# A nanobody interface with an HTH cro/C1-type domain-containing protein

The target was an HTH cro/C1-type domain-containing protein: MKPTTSPYDVAEHLRTPEEMAAYLEACIEEADGDAAFIAKALGDIARAQGMTQVARDSGLSRESLYKALSGERSPSFDTILKVVSALGLKLSASVRSEAEVA

The starting nanobody, numbered sequentially rather than by an antibody scheme: QLQLVESGGGLVQAGGSLRLSCTASGSSPRMGWFRQGPGKEREFVAVILRKSGLAYYVDSVKGRFTISRDNAKNTLYLQMNSLKSEDTAVYYCAASDHPFGDPDYWGKGTRVTVSS

Modelled complex:
Amino acid sequence: MKPTTSPYDVAEHLRTPEEMAAYLEACIEEADGDAAFIAKALGDIARAQGMTQVARDSGLSRESLYKALSGERSPSFDTILKVVSALGLKLSASVRSEAEVA
Amino acid sequence: QLQLVESGGGLVQAGGSLRLSCTASGSSPRMGWFRQGPGKEREFVAVILRKSGLAYYVDSVKGRFTISRDNAKNTLYLQMNSLKSEDTAVYYCAASDHPFGDPDYWGKGTRVTVSS
């Protein structure tokens, strides 16, 4: 137990689907292709919705879900898709704007 | 290995304003401020992401505090307005390699005292 410093938990600020989606998009932008970074972001959203419910909806055991979203390793893309769907989110693609002129 | 140096703390009257700065030795995906009041646990104040600028605040400071960062200078700011006595604390700059959870790096803190 670490009583002298409490970690902050961003999940406390993710109360609506719109906030969750905005958070995920911001984290994807930050990740620069780092899947573990994105997995941690999905974990934040999953905690905000409830890990037991997300595990059920994704078809993963709670233990597998915790491991996949820990950010200590890169989960499979199949796992990412299951989690995103379980969270009530969808992935979409757009053209990257910084290369637009070139 | 990231080093964080805070500045800008001091004594200020209730209702006043103060701006804290934190200079980092390098870039971080997430920077933020925490504070520890007398006899209390260190608590989250605000966090901001590097690229999007998305920011989150503890409810007690919403509308009064604004977090911002200058990525070119690796500097984090906290503009504190309408200060109250309960804002009295040591304010810590913090940085993380990840978007959630415990900060990976901490500054030594800067003291803010709000007098009535």

All structures and binding outcomes here were computed, and none has been measured.

## The CDR2 and CDR3 loops

Carrying histidine 98 to glutamine and proline 99 to methionine, the binder formed a complex predicted to be about as stable as the starting one. Gln98 lost the hydrogen bond to target Lys40, and Met99 lost the backbone bond to target Tyr23. New contacts, including those of binder Arg42 near the target's N-terminus, may have compensated. The starting design remained the baseline.

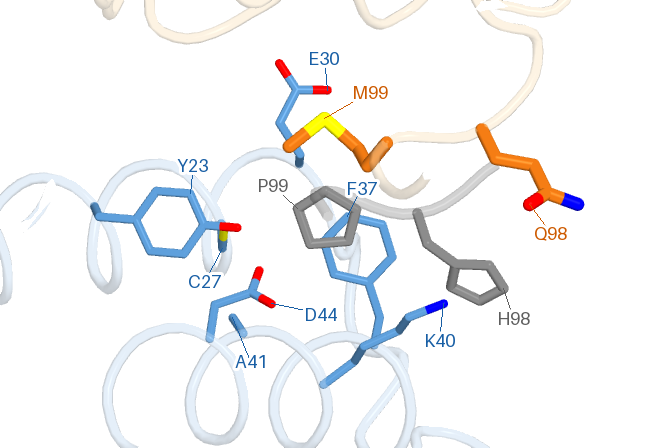
Histidine 98 to glutamine and proline 99 to methionine (old side chains gray, new orange), with target Tyr23, Phe37 and Lys40 (blue). The close-ups each come from a single predicted structure, whose polar contacts are dashed; some don't hold up in repeat predictions, and the text doesn't count them.

With leucine 49 to isoleucine, lysine 51 to tyrosine, serine 52 to threonine and phenylalanine 100 to serine, the baseline was expected to remain the better binder. The variant could not be placed reliably. Losing Lys51's salt bridge to target Asp32 was one possible cause among several.

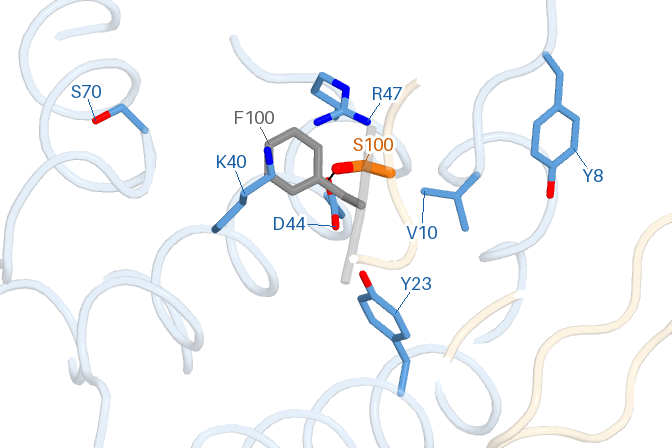
Phenylalanine 100 to serine, with target Tyr23, Lys40 and Asp44.

The leucine 49 to asparagine form was predicted to grip the target less tightly. Leu49 had only grazed target Ala26 and Glu30, and no dependable model emerged to explain the decline.

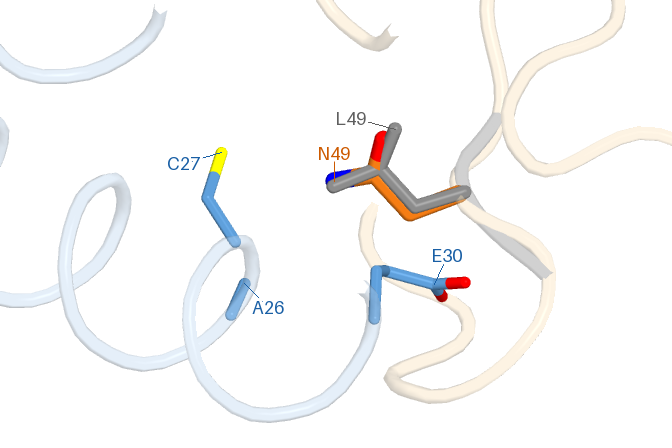
Leucine 49 to asparagine, laid onto the baseline's pose, with target Ala26, Cys27 and Glu30.

For arginine 50 to tyrosine with lysine 51 to glycine, computed association was disfavored relative to the baseline. The binding geometry was uncertain, but neither replacement could supply the charge that had paired with target Glu30 and Asp32.

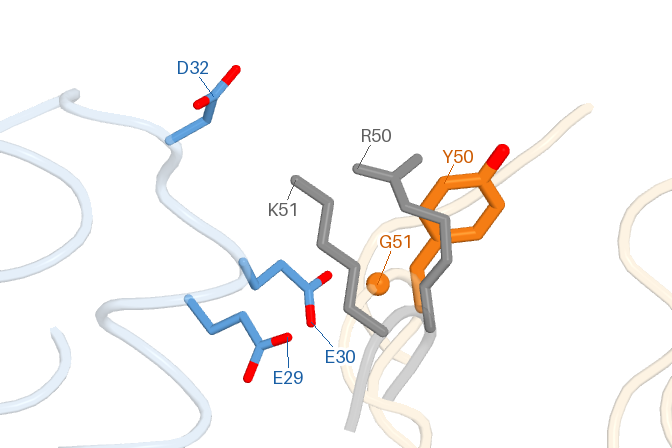
Arginine 50 to tyrosine and lysine 51 to glycine, with target Glu29, Glu30 and Asp32.

Once arginine 50 to serine, leucine 54 to aspartate, tyrosine 56 to asparagine and glycine 101 to arginine were introduced, the predicted interaction weakened greatly. No convincing arrangement was found. Binder Leu54 and Tyr56 had covered a largely nonpolar surface around target Tyr23, which short polar side chains probably suited poorly.

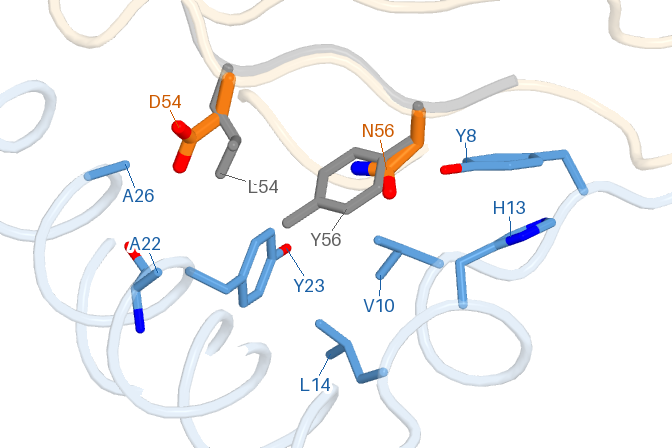
Leucine 54 to aspartate and tyrosine 56 to asparagine, with target His13, Tyr23 and Ala26.

With aspartate 102 to glutamate, the modelled complex appeared about as stable as the baseline, which was retained. The longer acid traded contact with target Pro7 for a glancing approach to Thr5, suggesting that its exact reach mattered little.

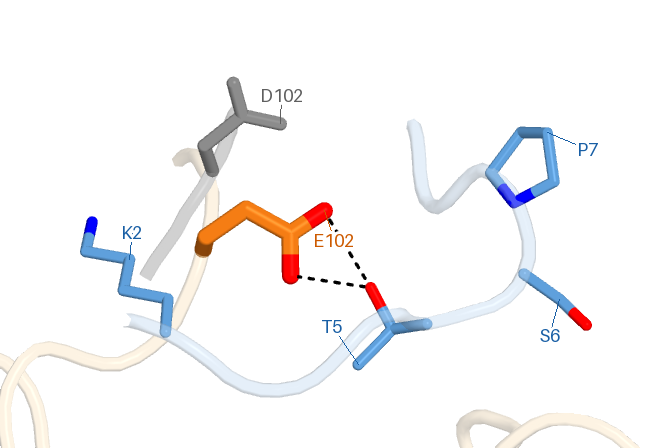
Aspartate 102 to glutamate, with target Thr5 and Pro7.

## The target helices bearing Tyr23 and Phe37

Given leucine 49 to phenylalanine and histidine 98 to tryptophan, the variant was predicted to outperform the baseline, and replaced it. Phe49 lay against target Tyr23, Ala26, Cys27 and Glu30, a surface leucine had hardly reached. Trp98 gave up the hydrogen bond to target Lys40 but rested against both Lys40 and Phe37. The larger rings plausibly filled the interface better, though their contributions were not separated here.

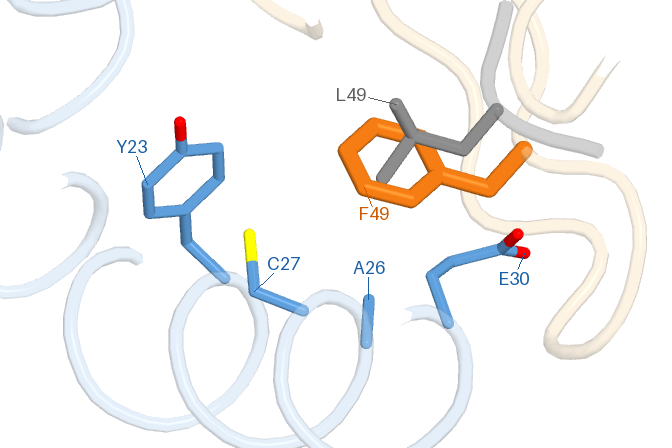
Leucine 49 to phenylalanine, with target Tyr23, Ala26, Cys27 and Glu30.

The form combining arginine 30 to phenylalanine, leucine 54 to lysine, tryptophan 98 to histidine and glycine 101 to aspartate was predicted to grip more tightly, and became the baseline. Binder Phe30 stayed against target Glu30 and Phe37 without arginine's salt bridge, while Lys54 kept target Ala26 but lost Ala22. Asp101 gained a salt bridge to target Lys40 and a backbone hydrogen bond to Tyr8. These may have helped, but no single mutation could be credited.

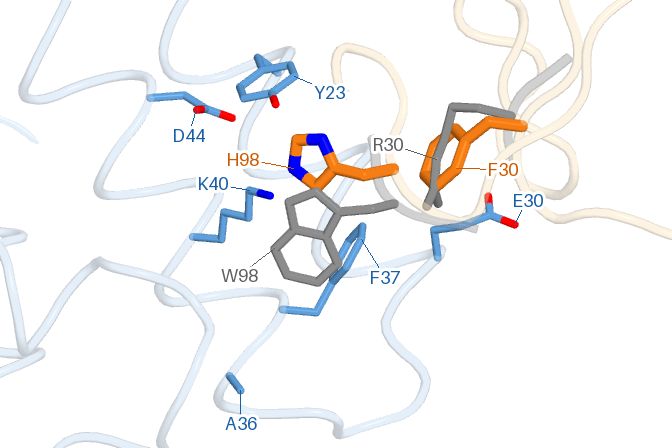
Arginine 30 to phenylalanine and tryptophan 98 to histidine, with target Glu30, Phe37 and Lys40.

For histidine 98 to tryptophan alone, computed association was favored, and this variant became the baseline. The indole kept the contacts with target Phe37 and Lys40, reached Ala41 and hydrogen-bonded to Asp44. A broad ring bearing an NH donor apparently suited this partly nonpolar, partly charged helix face, so the preceding variant had improved despite its histidine.

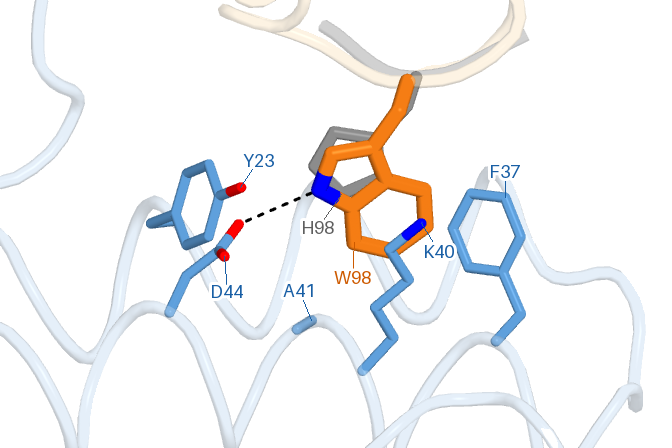
Histidine 98 to tryptophan, with target Phe37, Lys40, Ala41 and Asp44.

## The surface from target His13 to Asp44

Once tyrosine 56 to lysine and proline 99 to glycine were introduced, the predicted interaction weakened sharply. Both original residues had touched target Tyr23. Removing the aromatic ring and loosening CDR3 may have uncovered it, although there was no trustworthy structure to check.

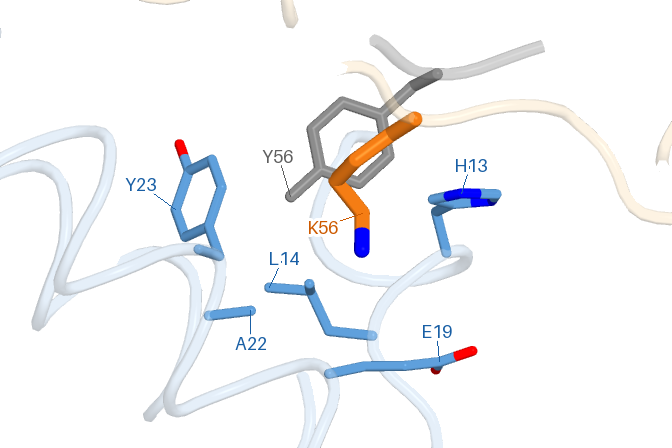
Tyrosine 56 to lysine, with target His13 and Tyr23.

Carrying proline 29 to glycine, phenylalanine 49 to tyrosine, arginine 50 to lysine and aspartate 102 to serine, the binder gave a complex predicted to be far less stable. The mutations put at risk Phe49's fit against target Cys27, Arg50's bonds to target Glu30 and Asp102's hydrogen bond to target Thr5. With the placement unresolved, the cause remained open.

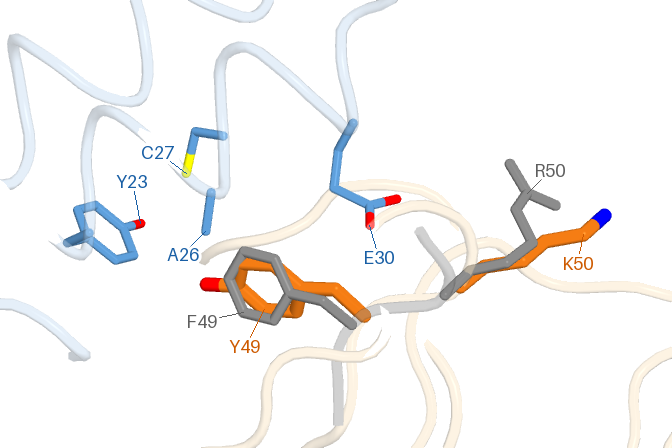
Phenylalanine 49 to tyrosine and arginine 50 to lysine, with target Tyr23, Cys27 and Glu30.

Against proline 29 to isoleucine, phenylalanine 30 to leucine, serine 52 to phenylalanine and phenylalanine 100 to tyrosine, the baseline was expected to be much the better binder. Ser52 had sat against target Ala26, where a ring may have been too bulky, but the model was too uncertain to show this.

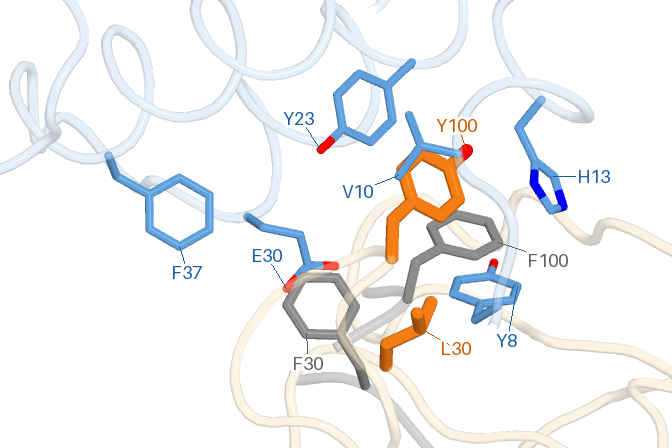
Phenylalanine 30 to leucine and phenylalanine 100 to tyrosine, with target Tyr8, Tyr23 and Phe37.

The form with proline 29 to serine and tryptophan 98 to histidine was predicted to hold the target less tightly. Ser29 still touched target Glu30, whereas His98 kept Phe37 but lost Lys40, Ala41 and Asp44 on the target, consistent with the earlier preference for tryptophan.

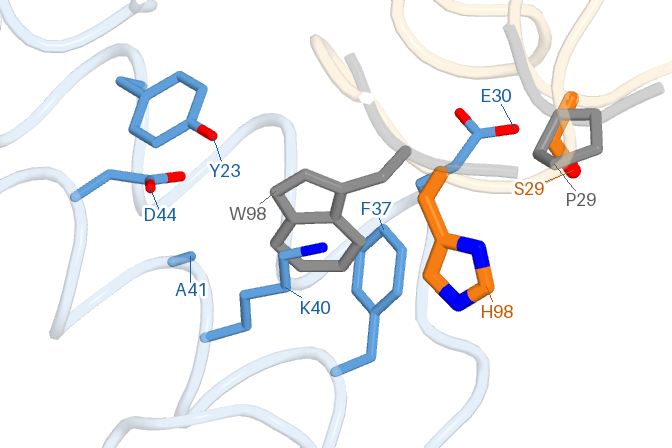
Proline 29 to serine and tryptophan 98 to histidine, with target Glu30, Phe37 and Asp44.

For lysine 51 to arginine, lysine 54 to methionine, tryptophan 98 to glutamate and aspartate 102 to histidine, computed association was strongly disfavored. Arg51 preserved the salt bridge to target Asp32, Met54 and His102 added contacts, and Glu98 paired with target Lys40. The missing indole was a likely cost, though it was not isolated here.

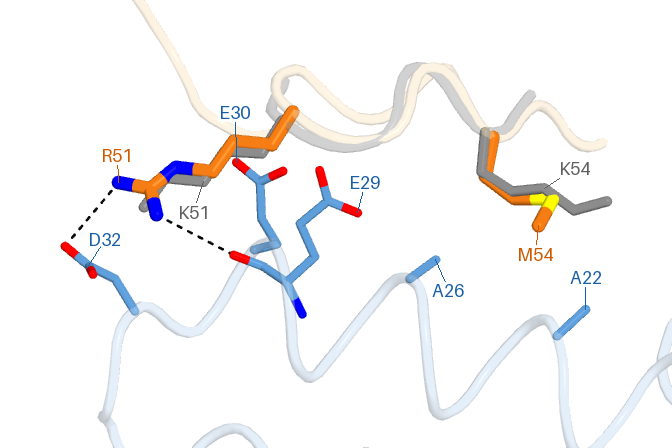
Lysine 51 to arginine and lysine 54 to methionine, with target Ala22, Ala26 and Asp32.

Once tyrosine 56 to glutamate was introduced alone, the modelled interaction weakened greatly. The ring had rested against target His13 and Tyr23, whereas glutamate only brushed Tyr8 and His13. A carboxylate was presumably a poor cover for this aromatic patch and costly to strip of water.

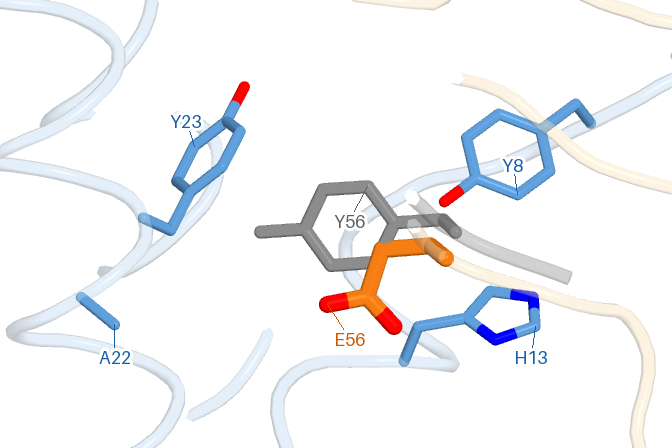
Tyrosine 56 to glutamate, with target Tyr8, His13 and Tyr23.

## The CDR3 tip and the CDR2 rim

With proline 29 to serine, tryptophan 98 to histidine, proline 99 to leucine and aspartate 101 to threonine, the modelled complex appeared far less stable. His98 made no lasting contact, Leu99 met target Phe37 and Lys40 instead of Tyr23, and binder Phe100 left target Tyr8 and Val10. CDR3 seemed to have shifted as a whole.

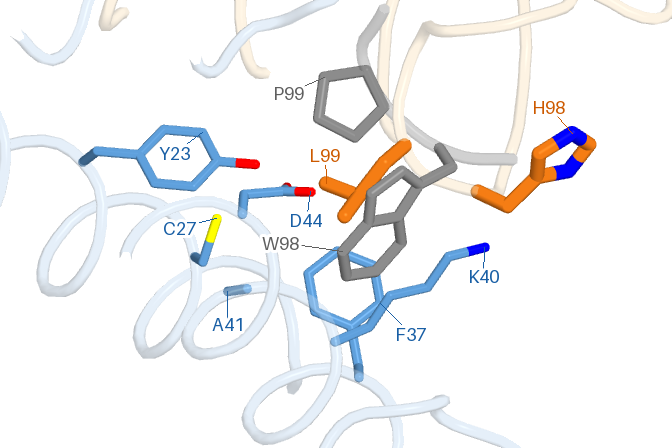
Tryptophan 98 to histidine and proline 99 to leucine, with target Tyr23, Phe37 and Lys40.

Serine 52 to aspartate with proline 103 to alanine left the baseline the better predicted binder by far. Asp52 met target Glu29, suggesting charge repulsion. Ala103 lost a faint contact with target Lys2, and binder Asp102 lost its bond to target Thr5, so either mutation could have contributed.

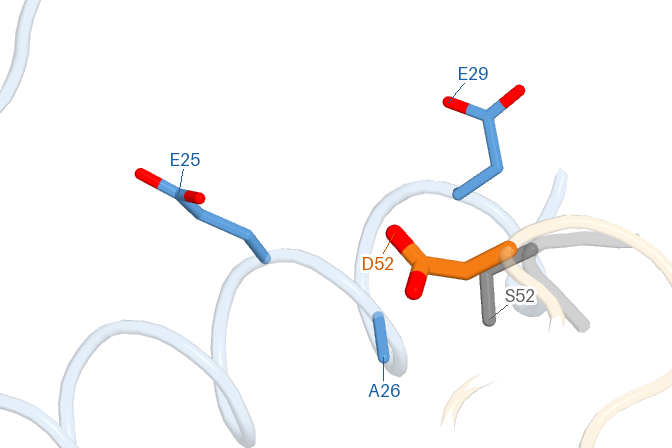
Serine 52 to aspartate, with target Glu25, Ala26 and Glu29.

The form with proline 29 to serine and proline 99 to leucine was predicted to grip much less tightly. Ser29 gained a hydrogen bond to target Glu30, but Leu99 only skimmed target Tyr23 and Asp44, and binder Phe30 and Phe100 both lost contacts. The prolines may have held these neighboring rings in place.

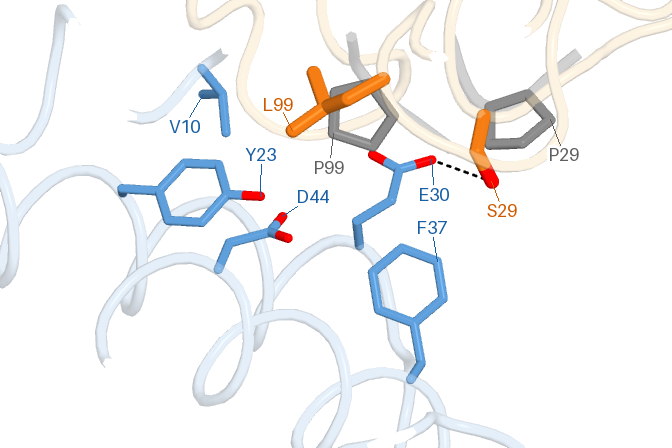
Proline 29 to serine and proline 99 to leucine, with target Tyr23, Glu30 and Asp44.

For phenylalanine 100 to tyrosine, computed association was disfavored relative to the baseline. The ring kept target Tyr8 and Val10 but exchanged His13 and Tyr23 for Asp44, as though the added hydroxyl had displaced it from its aromatic niche.

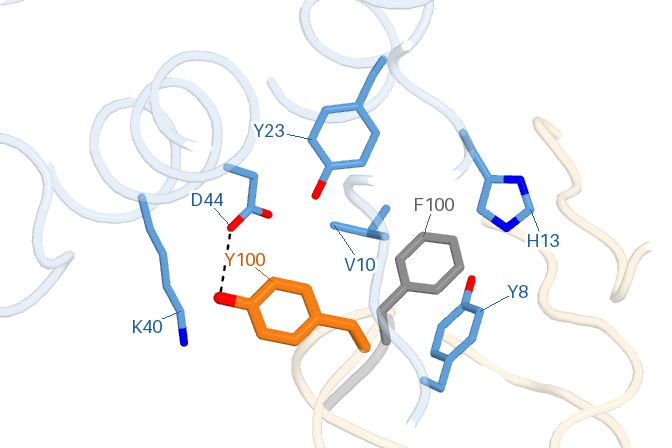
Phenylalanine 100 to tyrosine, with target Tyr8, Val10, His13, Tyr23 and Asp44.

## The whole interface

The best design carried arginine 30 to phenylalanine, leucine 49 to phenylalanine, leucine 54 to lysine, histidine 98 to tryptophan and glycine 101 to aspartate. It was predicted to bind far better than the start, with a confidently modelled interface.

Its sequence: QLQLVESGGGLVQAGGSLRLSCTASGSSPFMGWFRQGPGKEREFVAVIFRKSGKAYYVDSVKGRFTISRDNAKNTLYLQMNSLKSEDTAVYYCAASDWPFDDPDYWGKGTRVTVSS

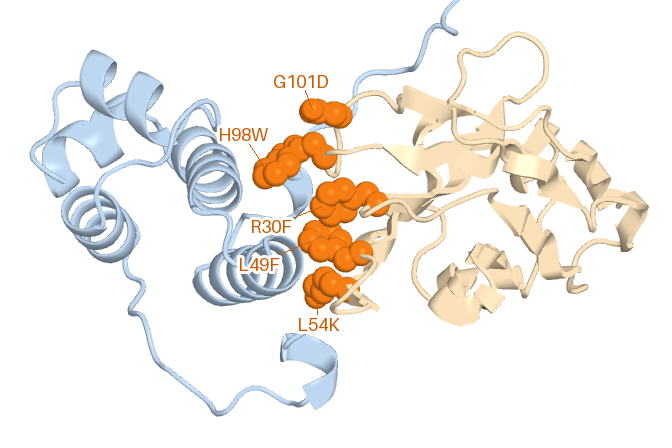
The final complex, with the target pale blue, the binder pale orange and side chains that differ from the start as orange spheres.

The predictions favored aromatic side chains across the target's helices. Single mutations supported tryptophan at binder position 98 against target Phe37 and Asp44, tyrosine at 56 against target His13 and Tyr23, and phenylalanine at 100 among target Tyr8, Val10, His13 and Tyr23. Binder Phe30 and Phe49 extended this cover, though both arrived with other mutations.

Combined variants suggested keeping binder Arg50 and Lys51 opposite target Glu30 and Asp32, a small neutral residue at 52, and prolines at 29 and 99. The predictions argued against an acid at 56 and probably at 52, asparagine at 49, a smaller side chain at 98 and a hydroxyl on the ring at 100.